The target was the plasmid mobilization relaxosome protein MobC, from Eubacteriales.

Target sequence: MYRTKKITVRLTDKEYAKLRKMSETSGLKMEPVIRKLLVGYEIRPRPNATYIKLIKELSAVGNNLNQIAHLANATGKITEDQWKKTHQLLEKIWDFCAYEL

Starting binder: MTLKELFDKAMDISENSKNPTEAVQALGIAYAAILLFIAEDKESKEKILKKLEEIKEKAIKNGNSTKLVEEAIELVKEKL

Co-folded model of the target and the binder:
């Protein structure tokens, strides 16, 4: 097989360490390791479903806040259950945005 | 102040406040911090600013502190 295509890839220290370990454990040089990963690995496109789920969760929080705000302004009362659920959801969304995006 | 610091302070106030309108306003500020974290364009940031100004006006009307929402407003203006 004749290979005519060349690319240059810059790696972080962590990425390089992972590739080097694969090379050492397999007994292959790094280039054959990369080629084996390409043959046996399918990179899937980022599913729109993850982004759609984020938007749905943000919208749900916004709707919950509007309902809670309306109740608090009209009656001076809020429900602790709705409160805790909204608070927990905001924290989950923050963690997702900070670490996944 | 960082956006994470804003979010954390807002969440702390929302959890610990005995005043229902203050707690709800703090959750609104935390929500705005998330929206600002992901906002990519000027129009989105301007909508967040308008919402924070509405929260501030309600805080004044309710006699609640405006300190945190004012910090949030300044942070949005820095990122415009």
């Amino acid at each position: 097989m004749y290979r005519t295509k060349k690319i240059t890839v810059r790696l972080t220290d962590k990425e390089y360490a992972k590739l080097r370990k694969m090379s050492e454990t397999s007994g292959l040089k790094m280039e054959p390791v990369i080629r084996k990963l390409l043959v046996g690995y399918e990179i899937r496109p980022r599913p729109n479903a993850t982004y759609i789920k984020l938007i749905k969760e943000l919208s749900a929080v916004g709707n919950n806040l509007n309902q809670i705000a309306h109740l608090a302004n009209a009656t001076g009362k809020i429900t602790e259950d709705q409160w805790k659920k909204t608070h927990q959801l905001l924290e989950k969304i923050w963690d997702f945005c900070a670490y996944e995006l | 102040m960082t956006l994470k610091e804003l979010f954390d302070k807002a969440m702390d106030i929302s959890e610990n406040s005995k005043n229902p309108t203050e707690a709800v306003q703090a959750l609104g500020i935390a929500y705005a911090a998330i929206l600002l974290f992901i906002a990519e364009d000027k129009e989105s940031k301007e909508k967040i600013l308008k919402k924070l100004e509405e929260i501030k006006e309600k805080a004044i009307k309710n006699g609640n502190s405006t300190k945190l929402v004012e910090e949030a407003i300044e942070l949005v203006k820095e990122k415009l």

All structures and binding effects here were computed rather than measured, so they may be mistaken.

## Variant 1: positions 11, 31 and 33

Swapping M to I at position 11, Y to N at position 31 and A to L at position 33 probably left the binder holding the target far less tightly. No reliable complex emerged. The binder's M11 had rested against target H87, L90 and E91, while its Y31 had contacted L58, V61, G62, L65 and L90 and hydrogen-bonded to the L58 backbone. A small, polar asparagine would cover that greasy patch poorly, though no swap was isolated.

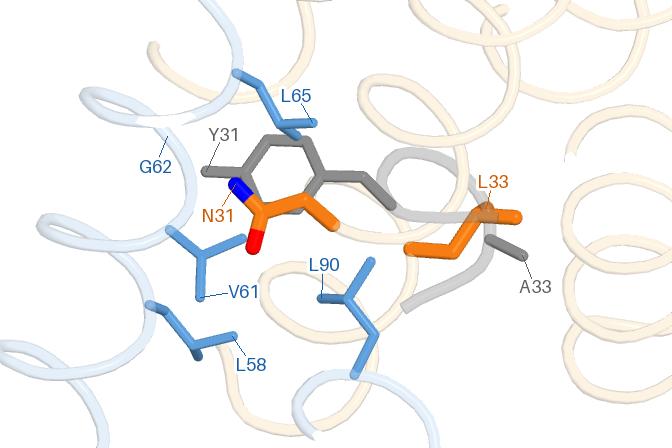
Y to N at position 31 and A to L at position 33 near target L58, L65 and L90, with old side chains gray, new ones orange and target residues blue. These views use one predicted model apiece and draw its polar contacts as dashes; the text follows the consensus of the predictions, so the two can differ.

## Variant 2: positions 7, 24, 27 and 33

In this binder, F to L at position 7, V to L at position 24, L to K at position 27 and A to V at position 33 sharply reduced predicted binding. The model could not place it with confidence. Binder F7 had leaned on target L90 and W94, V24 on I68 and A69, and L27 on L65, W83, T86, H87 and L90. Burying a charge among those last residues was one plausible problem.

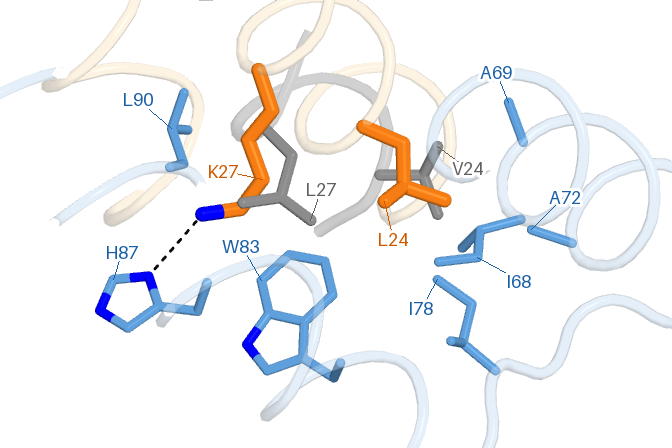
L to K at position 27 and V to L at position 24, with target I68, A69, W83 and L90.

## Variant 3: positions 24, 27 and 35

The binder bearing V to W at position 24, L to I at position 27 and L to V at position 35 was predicted to stick far worse than the working design, still the starting sequence. Its placement was uncertain. Tryptophan may have been too bulky where valine had met target I68 and A69, or isoleucine's early branch may have fitted poorly beside L65 and W83.

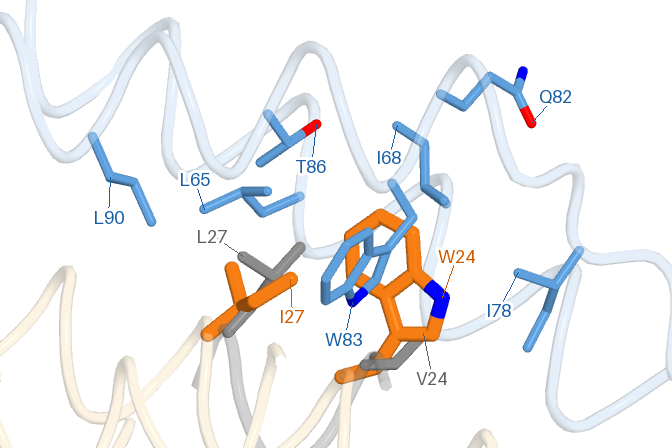
V to W at position 24 and L to I at position 27, with target L65, I68, I78 and W83.

## Variant 4: position 27

Swapping L to F at position 27 probably left the binder gripping about as tightly, and it was not kept. The ring retained leucine's partners and reached target V61, and binder S14 and E15 picked up target H87. However, binder V24 lost target I68, and Y31 lost L65 and L90. The site seemed to accept a larger hydrophobe at its neighbours' expense.

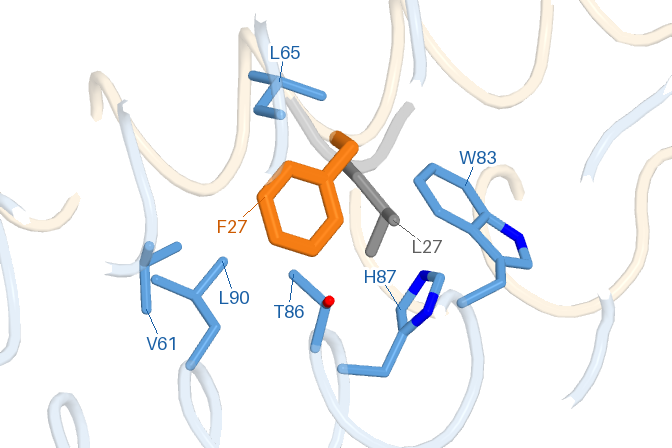
L to F at position 27 among target V61, L65, W83, T86, H87 and L90.

## Variant 5: positions 15, 27, 37 and 38

Together, E to Y at position 15, L to F at position 27, F to L at position 37 and I to E at position 38 greatly reduced computed binding, with no trustworthy complex. Since F27 alone had been tolerated, suspicion fell on the other swaps or the combination. Binder F37 had covered target W94, C97 and A98, and I38 had touched C97, so this nonpolar patch was offered a smaller side chain and a charge.

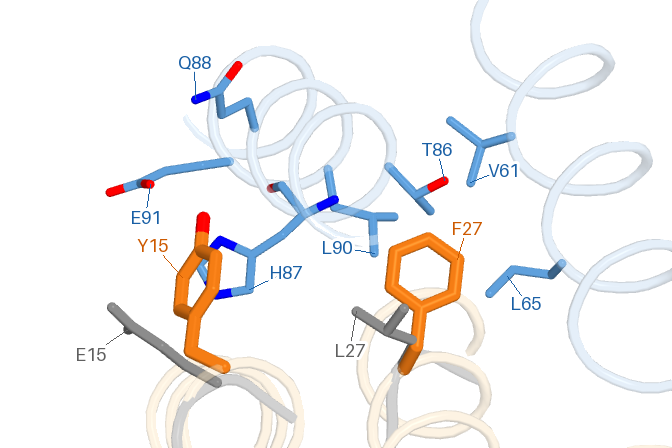
L to F at position 27 and E to Y at position 15, laid onto the earlier design's pose, near target L65, H87 and E91.

## Variant 6: positions 11, 27, 28 and 62

With M to V at position 11, L to W at position 27, G to F at position 28 and N to V at position 62, the binder was expected to stick far worse than the working design. No convincing arrangement was found. Binder G28 had only grazed target L65, and N62 had grazed N73. Adjacent new rings may have crowded the L65 region, while valine had less reach than methionine toward target H87 and E91.

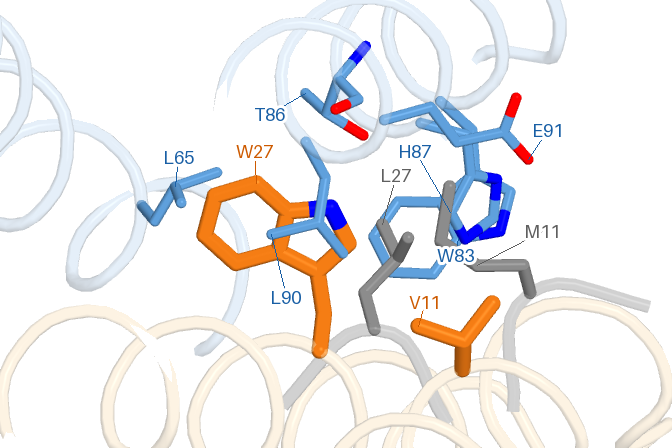
L to W at position 27 and M to V at position 11, with target L65, W83, H87 and E91.

## Variant 7: position 20

Swapping P to A at position 20 probably made the binder hold on more tightly, and this became the working design. Proline, at the start of the binder's second helix, had touched G76 in a target loop. Alanine lay against K77 and I78 instead, suggesting that a small side chain let the helix tip settle along that loop.

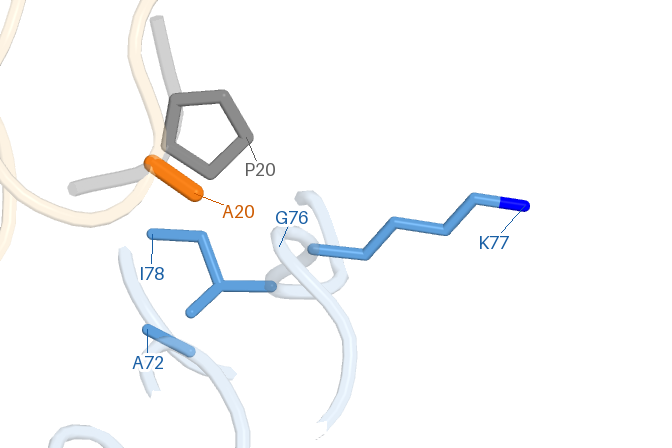
P to A at position 20 beside target A72, G76, K77 and I78.

## Variant 8: positions 7, 20 and 27

In this binder, F to M at position 7, A to V at position 20 and L to M at position 27 cut predicted binding heavily. Both methionines kept their predecessors' partners, but valine gave up target K77 and only brushed A72, G76 and I78. Binder T21 also lost target A72, and F37 lost A98. A poorer fit at the loop could have contributed, as could trading an aromatic ring for a flexible chain.

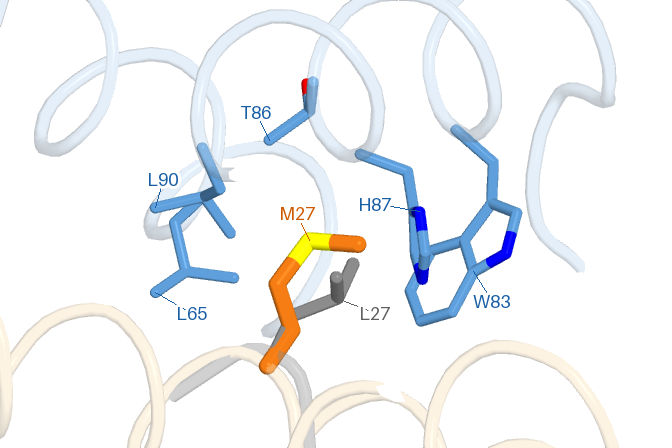
L to M at position 27 among target L65, W83, T86, H87 and L90.

## Variant 9: position 28

The binder bearing G to W at position 28 was predicted to stick about as well as the working design, which stayed unchanged. Glycine had hardly reached target L65, whereas tryptophan lay across L65 and N66. Binder A20 gained target G76, while L27 lost H87. There was apparently room for a large ring, without a clear benefit.

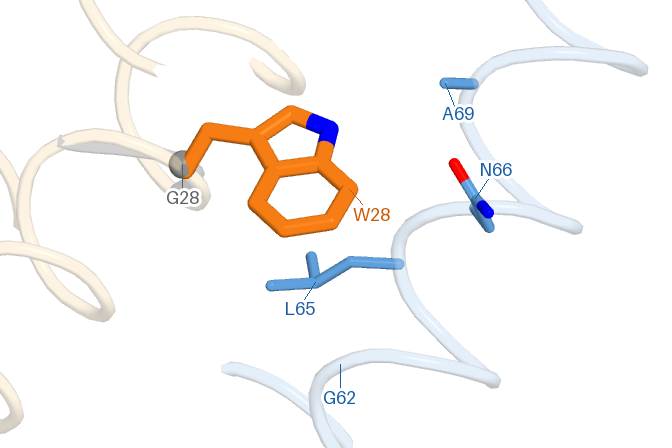
G to W at position 28 near target G62, L65, N66 and A69.

## Variant 10: positions 11, 15, 23 and 28

Swapping M to L at position 11, E to K at position 15, A to T at position 23 and G to W at position 28 probably tightened binding, and all four entered the working design. Binder L11 stayed against target H87, L90 and E91 but lost the backbone hydrogen bond to H87, and K15 touched W83 as glutamate had. T23 added target I78, and W28 again covered L65 and N66. Meanwhile, binder T21 lost target A72, and L27 lost H87 and L90. W28 alone had been neutral, so the gain presumably needed at least one of the other swaps.

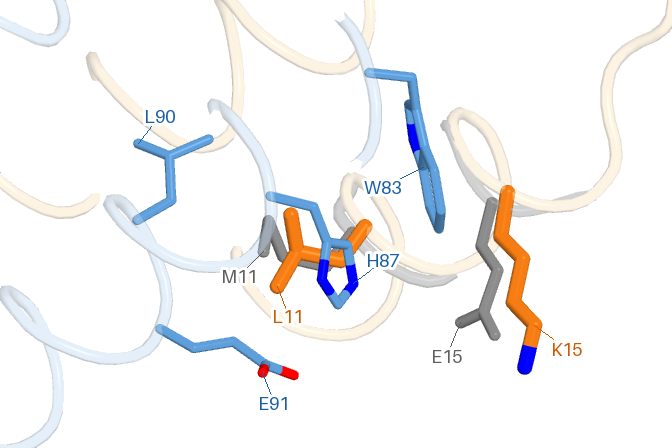
M to L at position 11 and E to K at position 15, with target W83, H87, L90 and E91.

## Variant 11: positions 14, 31 and 66

The combination of S to A at position 14, Y to F at position 31 and T to P at position 66 reduced modelled binding. Two hydroxyls at the interface disappeared, taking with them binder S14's side-chain hydrogen bond to target W83 and Y31's bond to the L58 backbone. F31 kept the ring's other contacts. Those bonds may have mattered, but P66, though away from the target, could also have disturbed the binder's fourth helix.

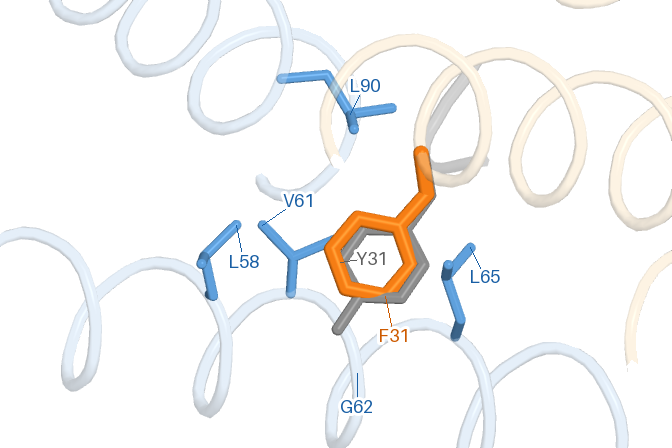
Y to F at position 31 among target L58, V61, G62, L65 and L90.

## Variant 12: position 60

With I to K at position 60, the binder was expected to stick about as well as the working design, and the swap was dropped. Neither residue, on the binder's third helix, made steady contact with the target, which probably explained the indifference.

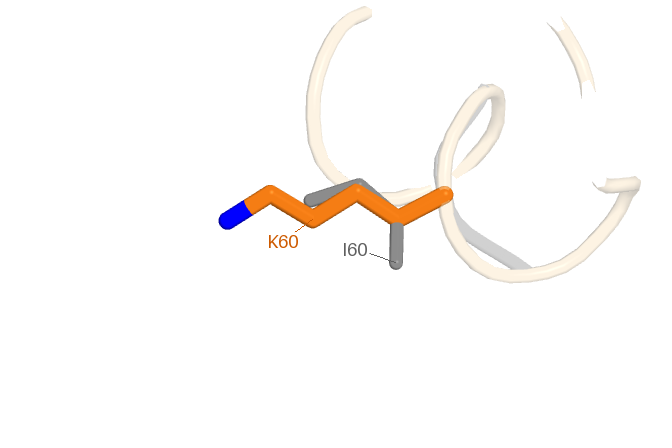
I to K at position 60, with the old binder laid onto the new pose and no target residue close enough to draw.

## Variant 13: position 7

Swapping F to R at position 7 probably loosened the binder's hold a great deal. Arginine still met target W94 but lost L90, and binder L11 lost target E91. Although arginine can stack on tryptophan, its charged tip seemed a poor substitute for a nonpolar ring spanning L90 and W94.

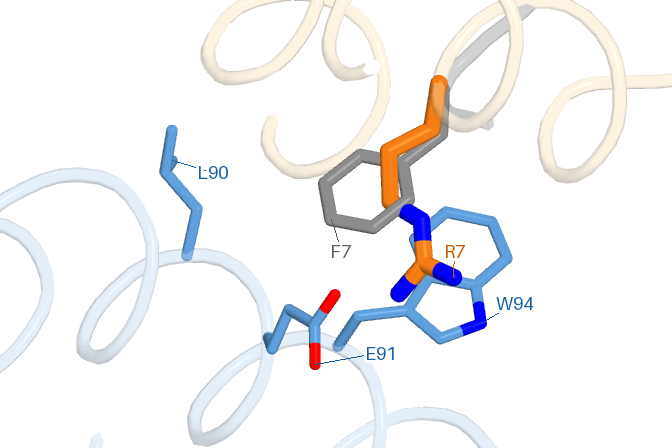
F to R at position 7 beside target L90, E91 and W94.

## Variant 14: position 27

In this binder, L to N at position 27 drastically reduced predicted binding, leaving no dependable complex. Leucine had nestled among target L65, W83 and T86. Asparagine is similar in size, but its amide needs hydrogen-bond partners when buried. Given that phenylalanine had been tolerated, the site appeared to need hydrophobic character more than one exact shape.

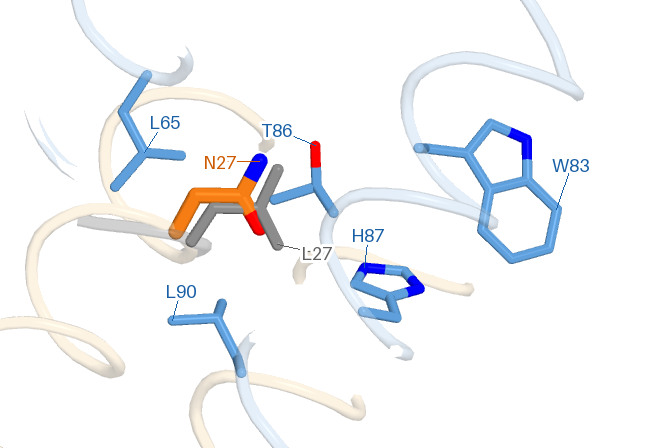
L to N at position 27 among target L65, W83, T86, H87 and L90.

## Variant 15: positions 15, 24, 31 and 35

The binder bearing K to R at position 15, V to T at position 24, Y to H at position 31 and L to F at position 35 was predicted to stick worse than the working design. The contacts did not explain this: each new residue kept the old partners, H31 still bonded to the target's L58 backbone, and F35 added target I55. Possibly the more polar T24 and H31 suited their nonpolar surroundings less well.

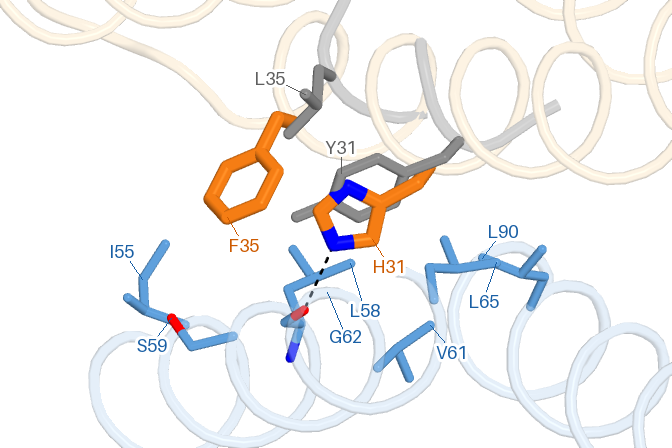
Y to H at position 31 and L to F at position 35, with target I55, L58, V61 and L65.

## Variant 16: positions 32, 35 and 40

Swapping A to M at position 32, L to M at position 35 and E to K at position 40 probably strengthened the binder's grip, and all three joined the working design. The contacts offered little explanation. Binder M32 made no steady contact, M35 touched target L58 more lightly than leucine had, and K40 gave up glutamate's salt bridge with target R46. Binder W28 did gain target G62, so a subtle shift in seating may have helped.

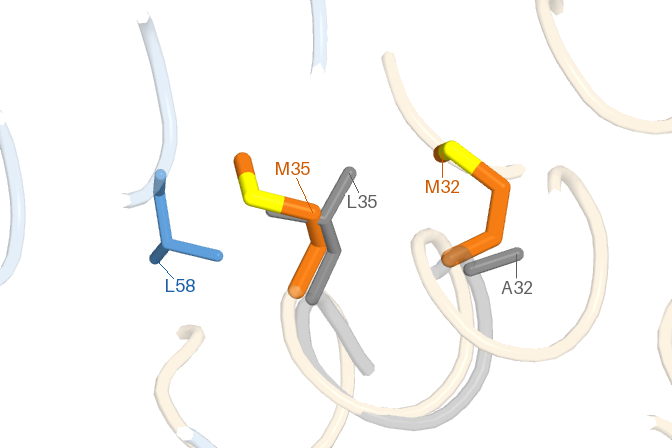
L to M at position 35 and A to M at position 32 near target L58.

## Variant 17: position 31

On its own, Y to V at position 31 reduced computed binding. Valine only skimmed target V61, L65 and L90, and lost G62 and L58, including the hydrogen bond. Binder I34 also lost target L90, and F7 lost E91. Being hydrophobic was apparently not enough here without tyrosine's reach and hydroxyl.

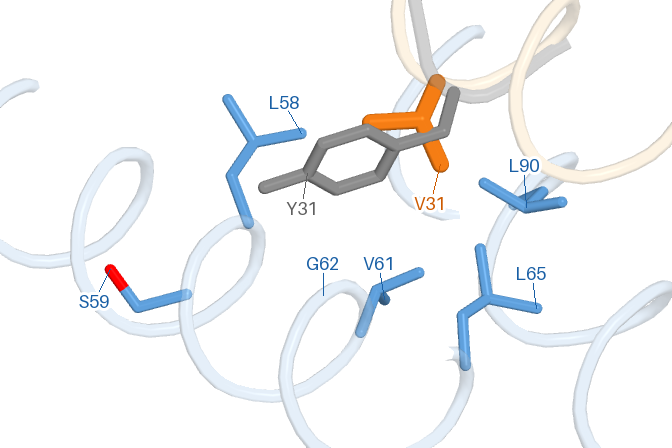
Y to V at position 31 among target L58, V61, G62, L65 and L90.

## Variant 18: position 20

With A to L at position 20, the binder was expected to stick worse than the working design. Leucine kept target G76, K77 and I78 and added A72, but the binder's first helix changed partners. S14's side-chain hydrogen bond moved from target W83 to H87, K15 formed a salt bridge with E91, L11 lost H87, and F7 lost E91. Extra bulk at the loop may have nudged the binder into a less favorable seat.

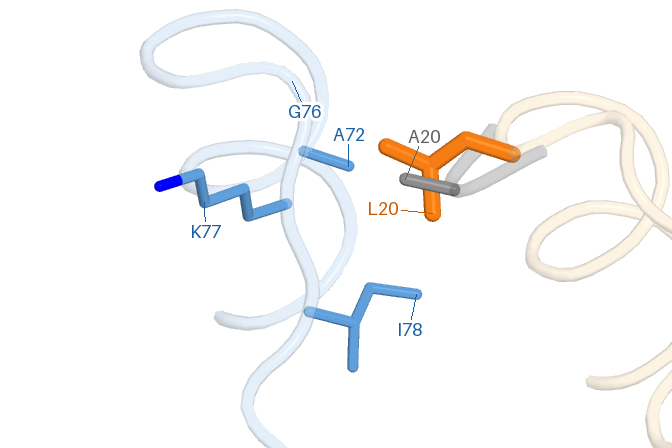
A to L at position 20 beside target A72, G76, K77 and I78.

## The best design

Variant 16 was the best overall, with a confidently modelled interface and far better predicted binding than the start. It carried the swaps from variants 7, 10 and 16.

Final binder: MTLKELFDKALDISKNSKNATETVQALWIAYMAIMLFIAKDKESKEKILKKLEEIKEKAIKNGNSTKLVEEAIELVKEKL

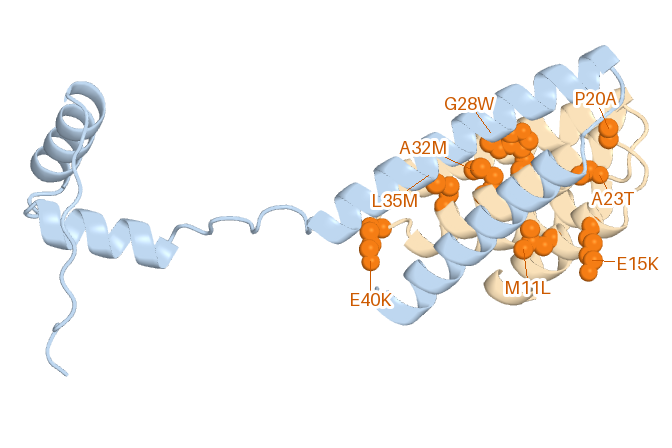
The whole final complex, with the target pale blue, the binder pale orange and side chains that differ from the start as orange spheres.

## What the predictions favored

The predictions favored a largely nonpolar face, with the binder's second helix lying along the target's helices. Single swaps gave the clearest guidance. Binder position 27 needed a hydrophobe, leucine or phenylalanine, against target L65 and W83. Position 31 did best with tyrosine, spanning target L58 to L90 and bonding to the L58 backbone. Position 7 preferred phenylalanine to arginine over target L90 and W94, and position 20 preferred small alanine at the G76 to I78 loop.

Other contacts were present in the best model but not individually shown to help. Binder L11 met target H87 and E91, S14 bonded to W83, T23 and V24 met I78, and W28 covered G62, L65 and N66. Binder I34, F37 and I38 extended the nonpolar face over target I93, W94 and C97.

The predictions argued against charged or polar side chains at binder positions 7 and 27, a short one at 31, and bulk at 20. Added contacts alone did not reliably improve predicted binding.